User: An aspartate surrounded by a nanobody's CDR3 marks this site on the Halobacterial output domain-containing protein from Halococcus.

The target, possibly a single domain: MSTTESLTNRERVENALAALLETDENGNSYRYFRASDLNDIDPEVSGAIAGSHLPTIEEESPLSNGLVVDRYTDTDCGPTLWTVRREQ

The starting nanobody: QVQLVESGGGLVQPGGSLRLSCAASGFTFSNYFMNWYRQVPGQGLEWVTSIALGGITFYADSVKGRFTVSRDNPKSTVSLQMNSLKPEDTGVYYCMAHLVGDYGDRHWGQGTQVTVSS

Modelled complex:
């Protein structure tokens, strides 16, 4: 029995989104991403795990920490392009 | 030229502690996600922890609560505090720097050996 509780997949996705947005690289209030980009941040978040949670996160935005996720494109033959920003 | 140099590895008894350090040069450190991986005998390469530009941290379940990653952007260093070490933590620990998305810029250090044994 583990003495430390694991994060849920939903929590991992949310943490990865926060980390993605806190990059200095952009200087912008938002960032484009695909579900697979979150795997670069947290290797335990597969593109499939991220993709299964992103629609619900979009519906629930703004999240309690102020993150807003929106669908930017949704194409028949390519991965969805999302945006994340902080509510301000 | 890009360089990542790990240090701080060594031999330690179970339950002991070590602090690894990774010194970076040759790139804009503050723009990179920093990571620790380890090569465990018989297990292949295993992700250990990551730290984002703003300091948000991510940990593999096997090390959560025992390991703490930190970064010092002005000094271009990332550190890994390893507490309550177990024999299964034995391995070569690598520092890795990357950008998120489609990128060719992944930079790896040479590794530092950590051995946890009585």
């Amino acid at each position: 029995m583990s003495t430390t509780e694991s994060l849920t997949n939903r929590e991992r996705v949310e943490n990865a989104l926060a980390a993605l947005l806190e990059t200095d690289e952009n200087g912008n209030s938002y960032r484009y991403f695909r579900a697979s980009d979150l795997n670069d941040i947290d290797p335990e978040v597969s593109g499939a795990i991220a993709g299964s949670h992103l629609p619900t996160i979009e519906e629930e935005s703004p999240l309690s920490n102020g993150l807003v996720v929106d669908r930017y494109t949704d194409t028949d033959c390519g991965p969805t392009l999302w945006t994340v920003r902080r509510e301000q | 030229q890009v360089q990542l140099v790990e240090s701080g590895g060594g031999l330690v008894q179970p339950g002991g502690s070590l602090r690894l350090s990774c010194a970076a040069s040759g790139f804009t450190f503050s723009n990179y996600f920093m990571n620790w991986y380890r090569q465990v005998p018989g297990q292949g390469l295993e992700w250990v922890t990551s730290i984002a530009l703003g300091g948000i941290t991510f940990y593999a379940d096997s090390v959560k609560g025992r390991f703490t990653v930190s970064r010092d952007n002005p000094k271009s260093t990332v550190s890994l505090q390893m507490n309550s070490l177990k024999p299964e933590d034995t391995g070569v620990y690598y520092c890795m720097a990357h950008l998120v998305g489609d990128y060719g810029d992944r930079h790896w250090g040479q590794g530092t050996q950590v051995t946890v044994s009585s």

How do they meet?

Expert: That aspartate, target Asp40, touches binder His98, Val100, Gly101, Tyr103 and Arg106, numbering each chain sequentially. Binder Phe33 in CDR1 and Ile56 and Phe58 in CDR2 cover a helical patch around target Ala19. All structures and outcomes here are in silico predictions, with binding judged by how a model scores the interface.

User: What do the binder mutations p.Phe33Leu and p.Tyr103Leu do?

Expert: This mutant scores far below the start. Phe33 covered target Ala19, Thr23 and Ile41, and Tyr103 lay against target Asp40. Leucines may fill those spaces poorly, but no reliable pose emerges.

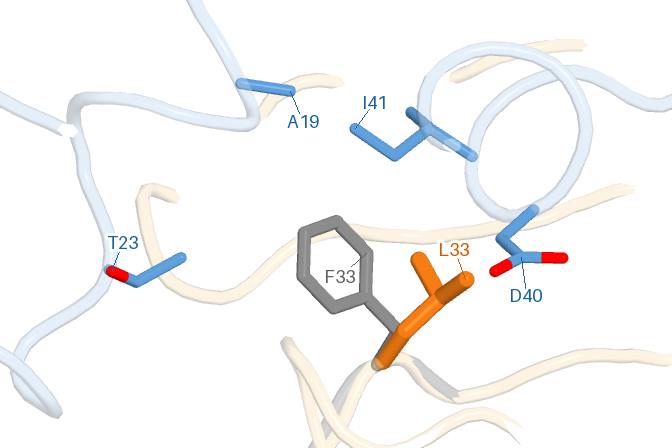
p.Phe33Leu overlaid on the earlier pose, with the old side chain gray, the new orange, and target residues including Ala19 and Ile41 blue. In every panel, a dashed line is a polar contact in that particular model; the text counts only contacts that most of the models share.

User: And p.Leu53Gln, p.Ile56Lys and p.Phe58Tyr?

Expert: They underperform the start badly in silico. All three add polarity where CDR2 touched target residues including Ala19, Thr23 and Ile41, possibly spoiling hydrophobic packing, though the mutant's placement is uncertain.

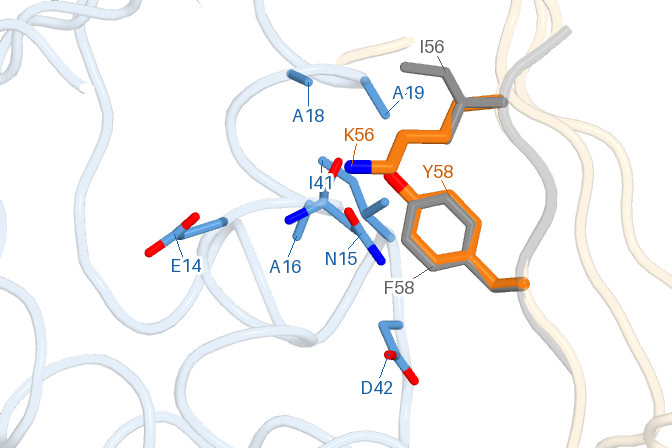
p.Phe58Tyr and p.Ile56Lys overlaid on the earlier pose, near target Ala19 and Ile41.

User: What about p.Leu53Pro with p.Gly54Lys?

Expert: The pair scores above the start and becomes the working design. Both residues rest against target Glu22, which gains hydrogen bonds from the backbones of binder Lys54 and Gly55, while binder Gly101 loses its bond to target Asp40. Proline may shape the turn to suit the carboxylate, but neither mutation is tested alone.

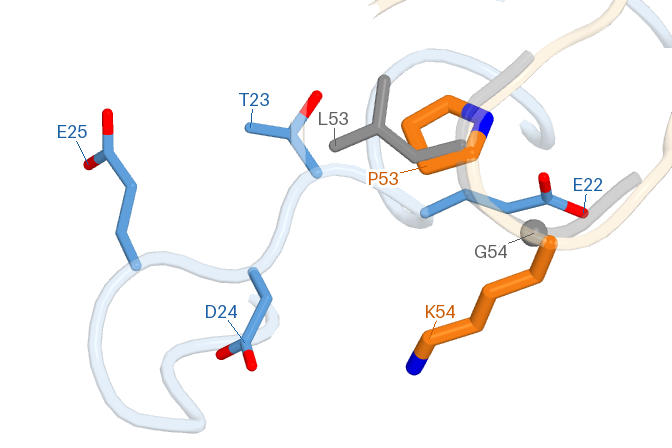
p.Leu53Pro and p.Gly54Lys beside target Glu22 and Thr23.

User: How do p.Phe33Gln and p.Ile56Ser fare?

Expert: This mutant is expected to be a much weaker binder. Two hydrophobic side chains over target Ala19 turn polar, perhaps explaining why no dependable pose appears.

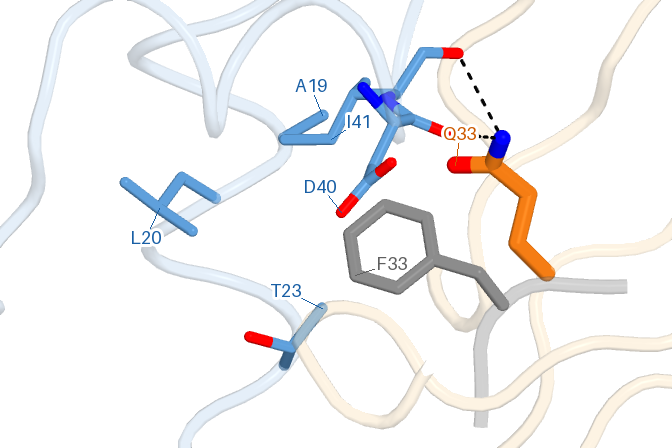
p.Phe33Gln near target Ala19 and Ile41.

User: And p.Phe33Tyr with p.Pro53Phe?

Expert: It scores far below the working design, with no clear docking position. A hydroxyl may suit target Ala19 and Ile41 poorly, or phenylalanine may disturb the turn at target Glu22.

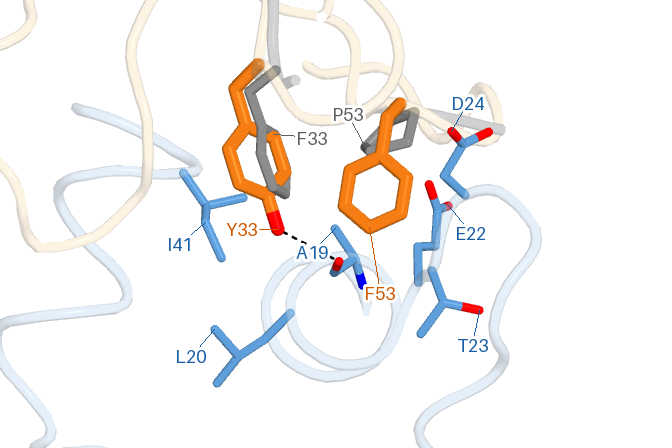
p.Phe33Tyr and p.Pro53Phe near target Ala19, Glu22 and Ile41.

User: What follows from p.Lys54Arg and p.Gly101Phe?

Expert: The mutant underperforms heavily in silico. Arg54 keeps the contacts with target Glu22, and Phe101 reaches target Leu20, Arg31 and Asp37, where glycine only grazed Asp37. These contacts don't explain the drop.

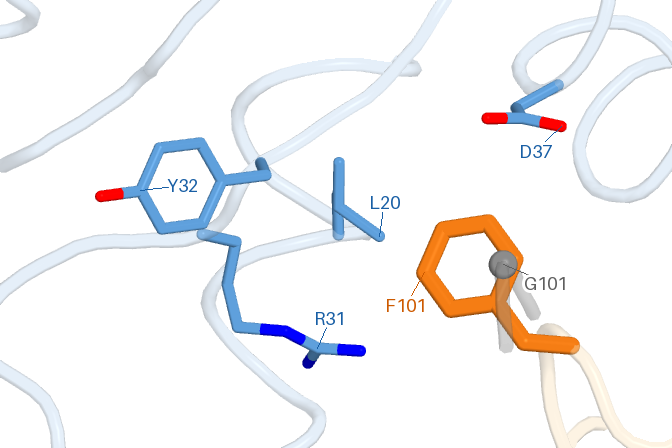
p.Gly101Phe among target Leu20, Arg31 and Asp37.

User: How about p.Ala52Pro, p.Lys54Glu and p.Gly101Ala?

Expert: Much weaker binding is expected, and the pose is unresolved. Glu54 could repel target Glu22, while proline could distort the loop where Ala52 met target Ala19.

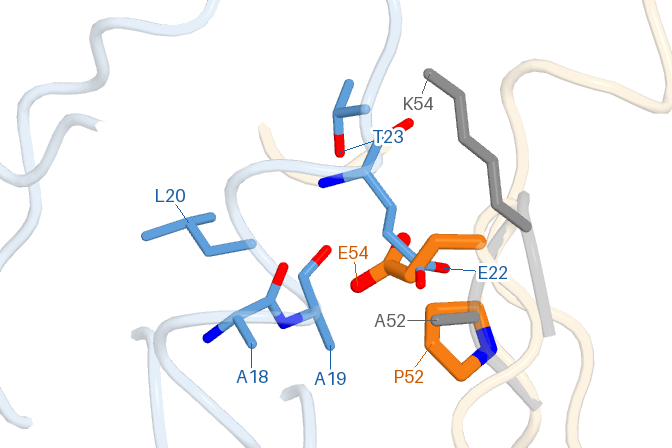
p.Lys54Glu and p.Ala52Pro overlaid on the earlier pose, near target Ala19 and Glu22.

User: And p.Pro53Arg with p.Tyr59Lys?

Expert: Together they score far below the working design. Pro53 leaned on target Glu22 and Tyr59 brushed target Glu44. Positive charges might seem apt there, yet no convincing pose forms, perhaps because the turn loses rigidity.

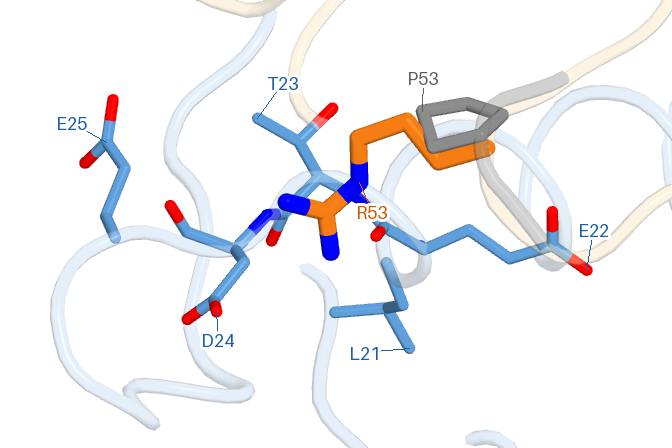
p.Pro53Arg overlaid on the earlier pose, near target Glu22 and Asp24.

User: What do p.Leu99Lys, p.Gly101Leu and p.Tyr103Lys do in CDR3?

Expert: They outperform the working design in silico and are all kept. Leu101 settles against target Leu20 and Asp37, and its backbone hydrogen-bonds to target Asp40. Lys103 only skims that aspartate, where tyrosine packed, and position 99 still makes no lasting contact. The new packing and added positive charge near an acidic surface may both help.

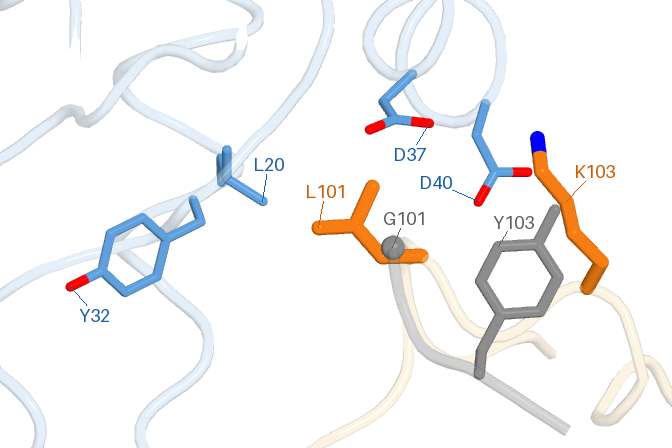
p.Gly101Leu and p.Tyr103Lys near target Leu20, Asp37 and Asp40.

User: And p.Tyr59Trp with p.Leu101Ile?

Expert: This mutant scores about level, so the working design stays. Ile101 gives up leucine's contacts and just grazes target Tyr32. New hydrogen bonds may compensate, linking the Trp59 backbone to target Arg12 and binder Asn31 to the target Asp24 backbone.

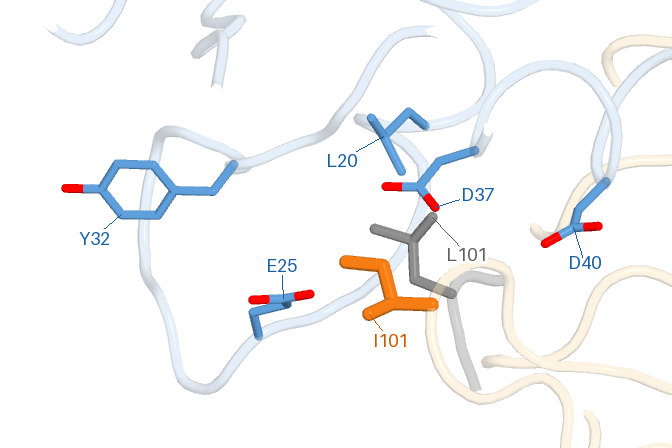
p.Leu101Ile near target Leu20, Tyr32 and Asp37.

User: What about p.Ile56Phe and p.Val100Pro?

Expert: Expected binding is about unchanged, and neither is kept. Phe56 trades target Ala18, Ala19 and Glu22 for Asn15, while Pro100 holds target Ile41 and adds Leu20 and Thr23. Loss and gain may cancel.

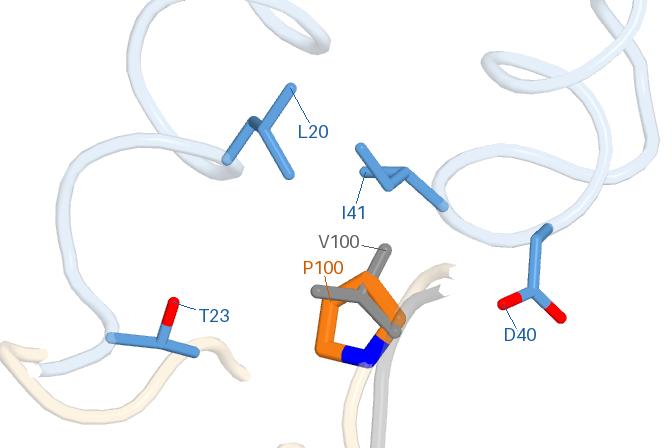
p.Val100Pro near target Leu20, Thr23 and Ile41.

User: How do p.Pro53Ala and p.Lys54Gly compare?

Expert: They score far lower. Gly54 retains its backbone bond to target Glu22, but packing there fades and binder Gly55 loses its bond. Binder Phe33 also leaves target Ala19. A floppier turn is a plausible cause.

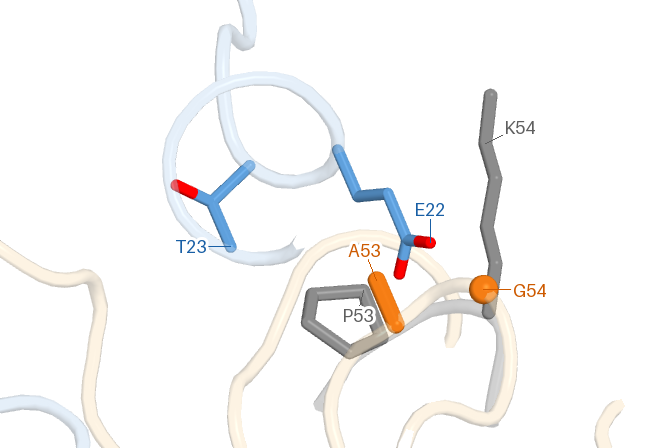
p.Pro53Ala and p.Lys54Gly beside target Glu22 and Thr23.

User: And p.Ile56Val with p.Arg106Lys?

Expert: The mutant underperforms sharply in silico. The shorter Val56 misses target Ala18, binder Ala52 leaves target Ala19, and Lys106 lacks arginine's salt bridge to target Asp40. Reach and shape may matter even when the chemistry is conserved.

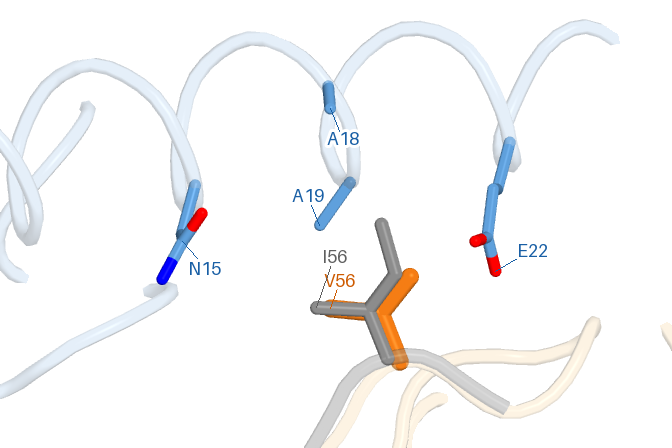
p.Ile56Val near target Ala18, Ala19 and Glu22.

User: What of p.Ile56Leu, p.Phe58Leu and p.Val100Ile?

Expert: They score roughly even with the working design, which stands. Leu58 keeps only target Asn15 and Ile41 from the ring's footprint, but Leu56 still covers target Ala18 and Ala19, and Ile100 adds target Asp40. Staying hydrophobic may make these swaps tolerable.

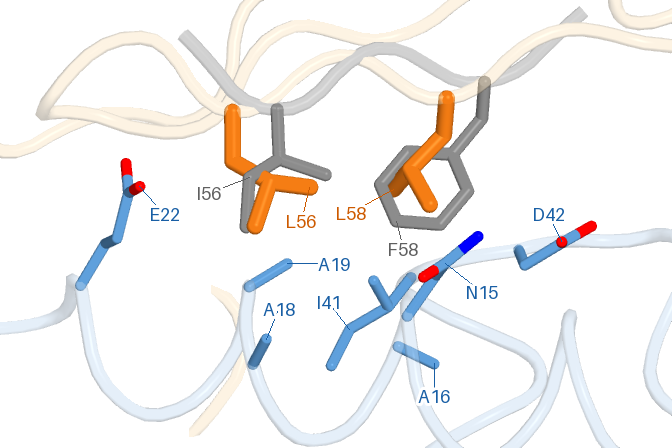
p.Phe58Leu and p.Ile56Leu near target Asn15, Ala19 and Ile41.

User: And p.Lys54Arg with p.Ile56Trp?

Expert: A far weaker binder is expected, with no trustworthy pose. Tryptophan may crowd target Ala18 and Ala19, although Arg54 also appears in an earlier low-scoring mutant and could contribute.

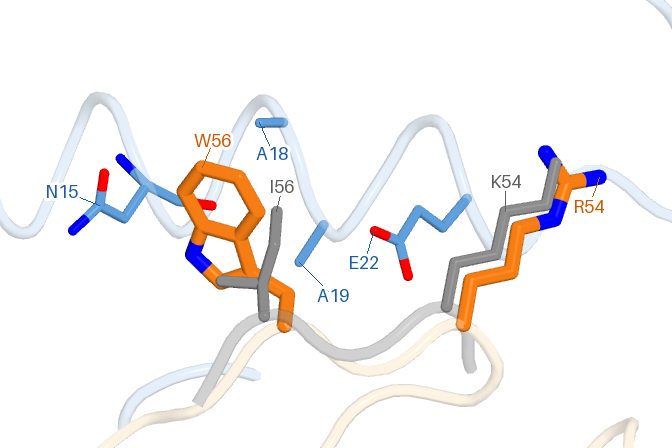
p.Ile56Trp and p.Lys54Arg near target Ala18, Ala19 and Glu22.

User: What happens with p.Ser50Asn and p.Asp102Tyr?

Expert: This mutant scores above the working design and replaces it. Where serine hardly reached target Ile41, Asn50 hydrogen-bonds to its backbone. Tyr102 bonds to target Glu25, whereas aspartate had no steady partner, and shedding a negative charge may also help. Binder Asn31 gains target Thr23 and Asp24 as binder Phe33 leaves Thr23.

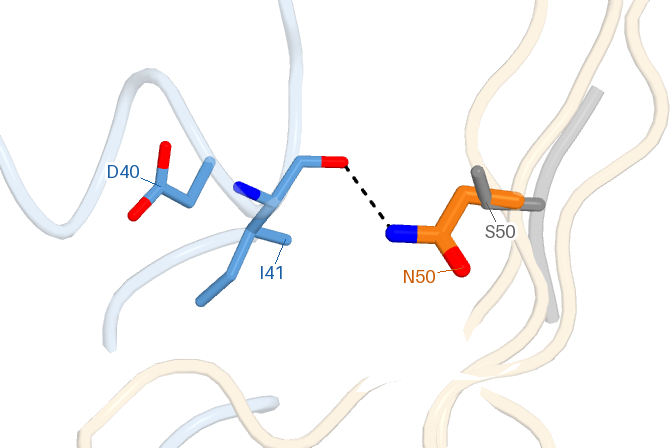
p.Ser50Asn beside target Asp40 and Ile41.

User: And p.Phe58Val, p.Tyr59Arg and p.Val100Tyr?

Expert: They underperform by a wide margin in silico. Val58 retains only target Asp42, Tyr100 shifts from target Asp37, Asp40 and Ile41 to Leu20, Thr23 and Arg31, and binder Asn31 loses its contacts. These losses may outweigh gains such as Arg59's backbone bond to target Arg12.

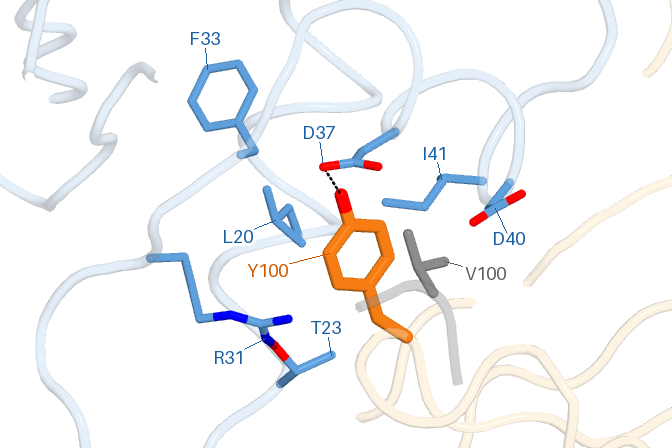
p.Val100Tyr near target Leu20, Thr23, Arg31 and Ile41.

User: Which design comes out best?

Expert: The one carrying p.Ser50Asn, p.Leu53Pro, p.Gly54Lys, p.Leu99Lys, p.Gly101Leu, p.Asp102Tyr and p.Tyr103Lys scores far above the start, with a confidently predicted interface.

Its sequence: QVQLVESGGGLVQPGGSLRLSCAASGFTFSNYFMNWYRQVPGQGLEWVTNIAPKGITFYADSVKGRFTVSRDNPKSTVSLQMNSLKPEDTGVYYCMAHKVLYKGDRHWGQGTQVTVSS

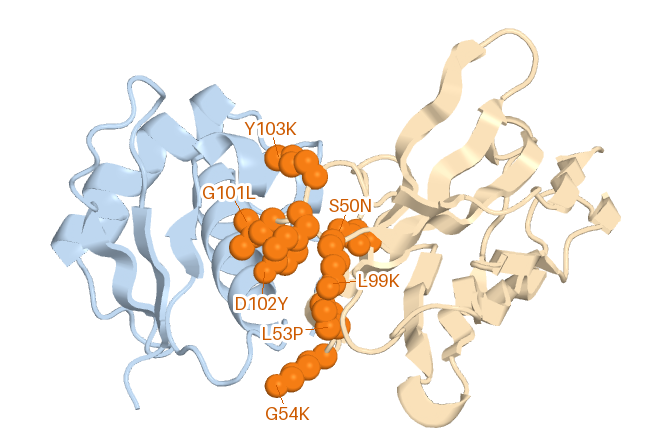
The final complex, target pale blue and binder pale orange, with side chains changed from the start as orange spheres.

User: What does this target want from a binder?

Expert: The predictions favor hydrophobic cover over target Ala19 and Ile41, supplied by binder Phe33, Ile56, Phe58 and Val100, with Leu101 reaching target Leu20. Around that patch they favor partners for the target's acids: the binder's Pro53-Lys54-Gly55 turn for Glu22, Tyr102 for Glu25, and salt bridges from Lys103 to Asp37 and Arg106 to Asp40. Binder Asn31 and Asn50 hydrogen-bond to the target backbone.

Because the mutations come in groups, individual effects remain inferences. Still, the predictions argue against replacing binder Phe33 or Arg106, removing Pro53, or putting polar residues or the small valine at binder positions 56 and 58.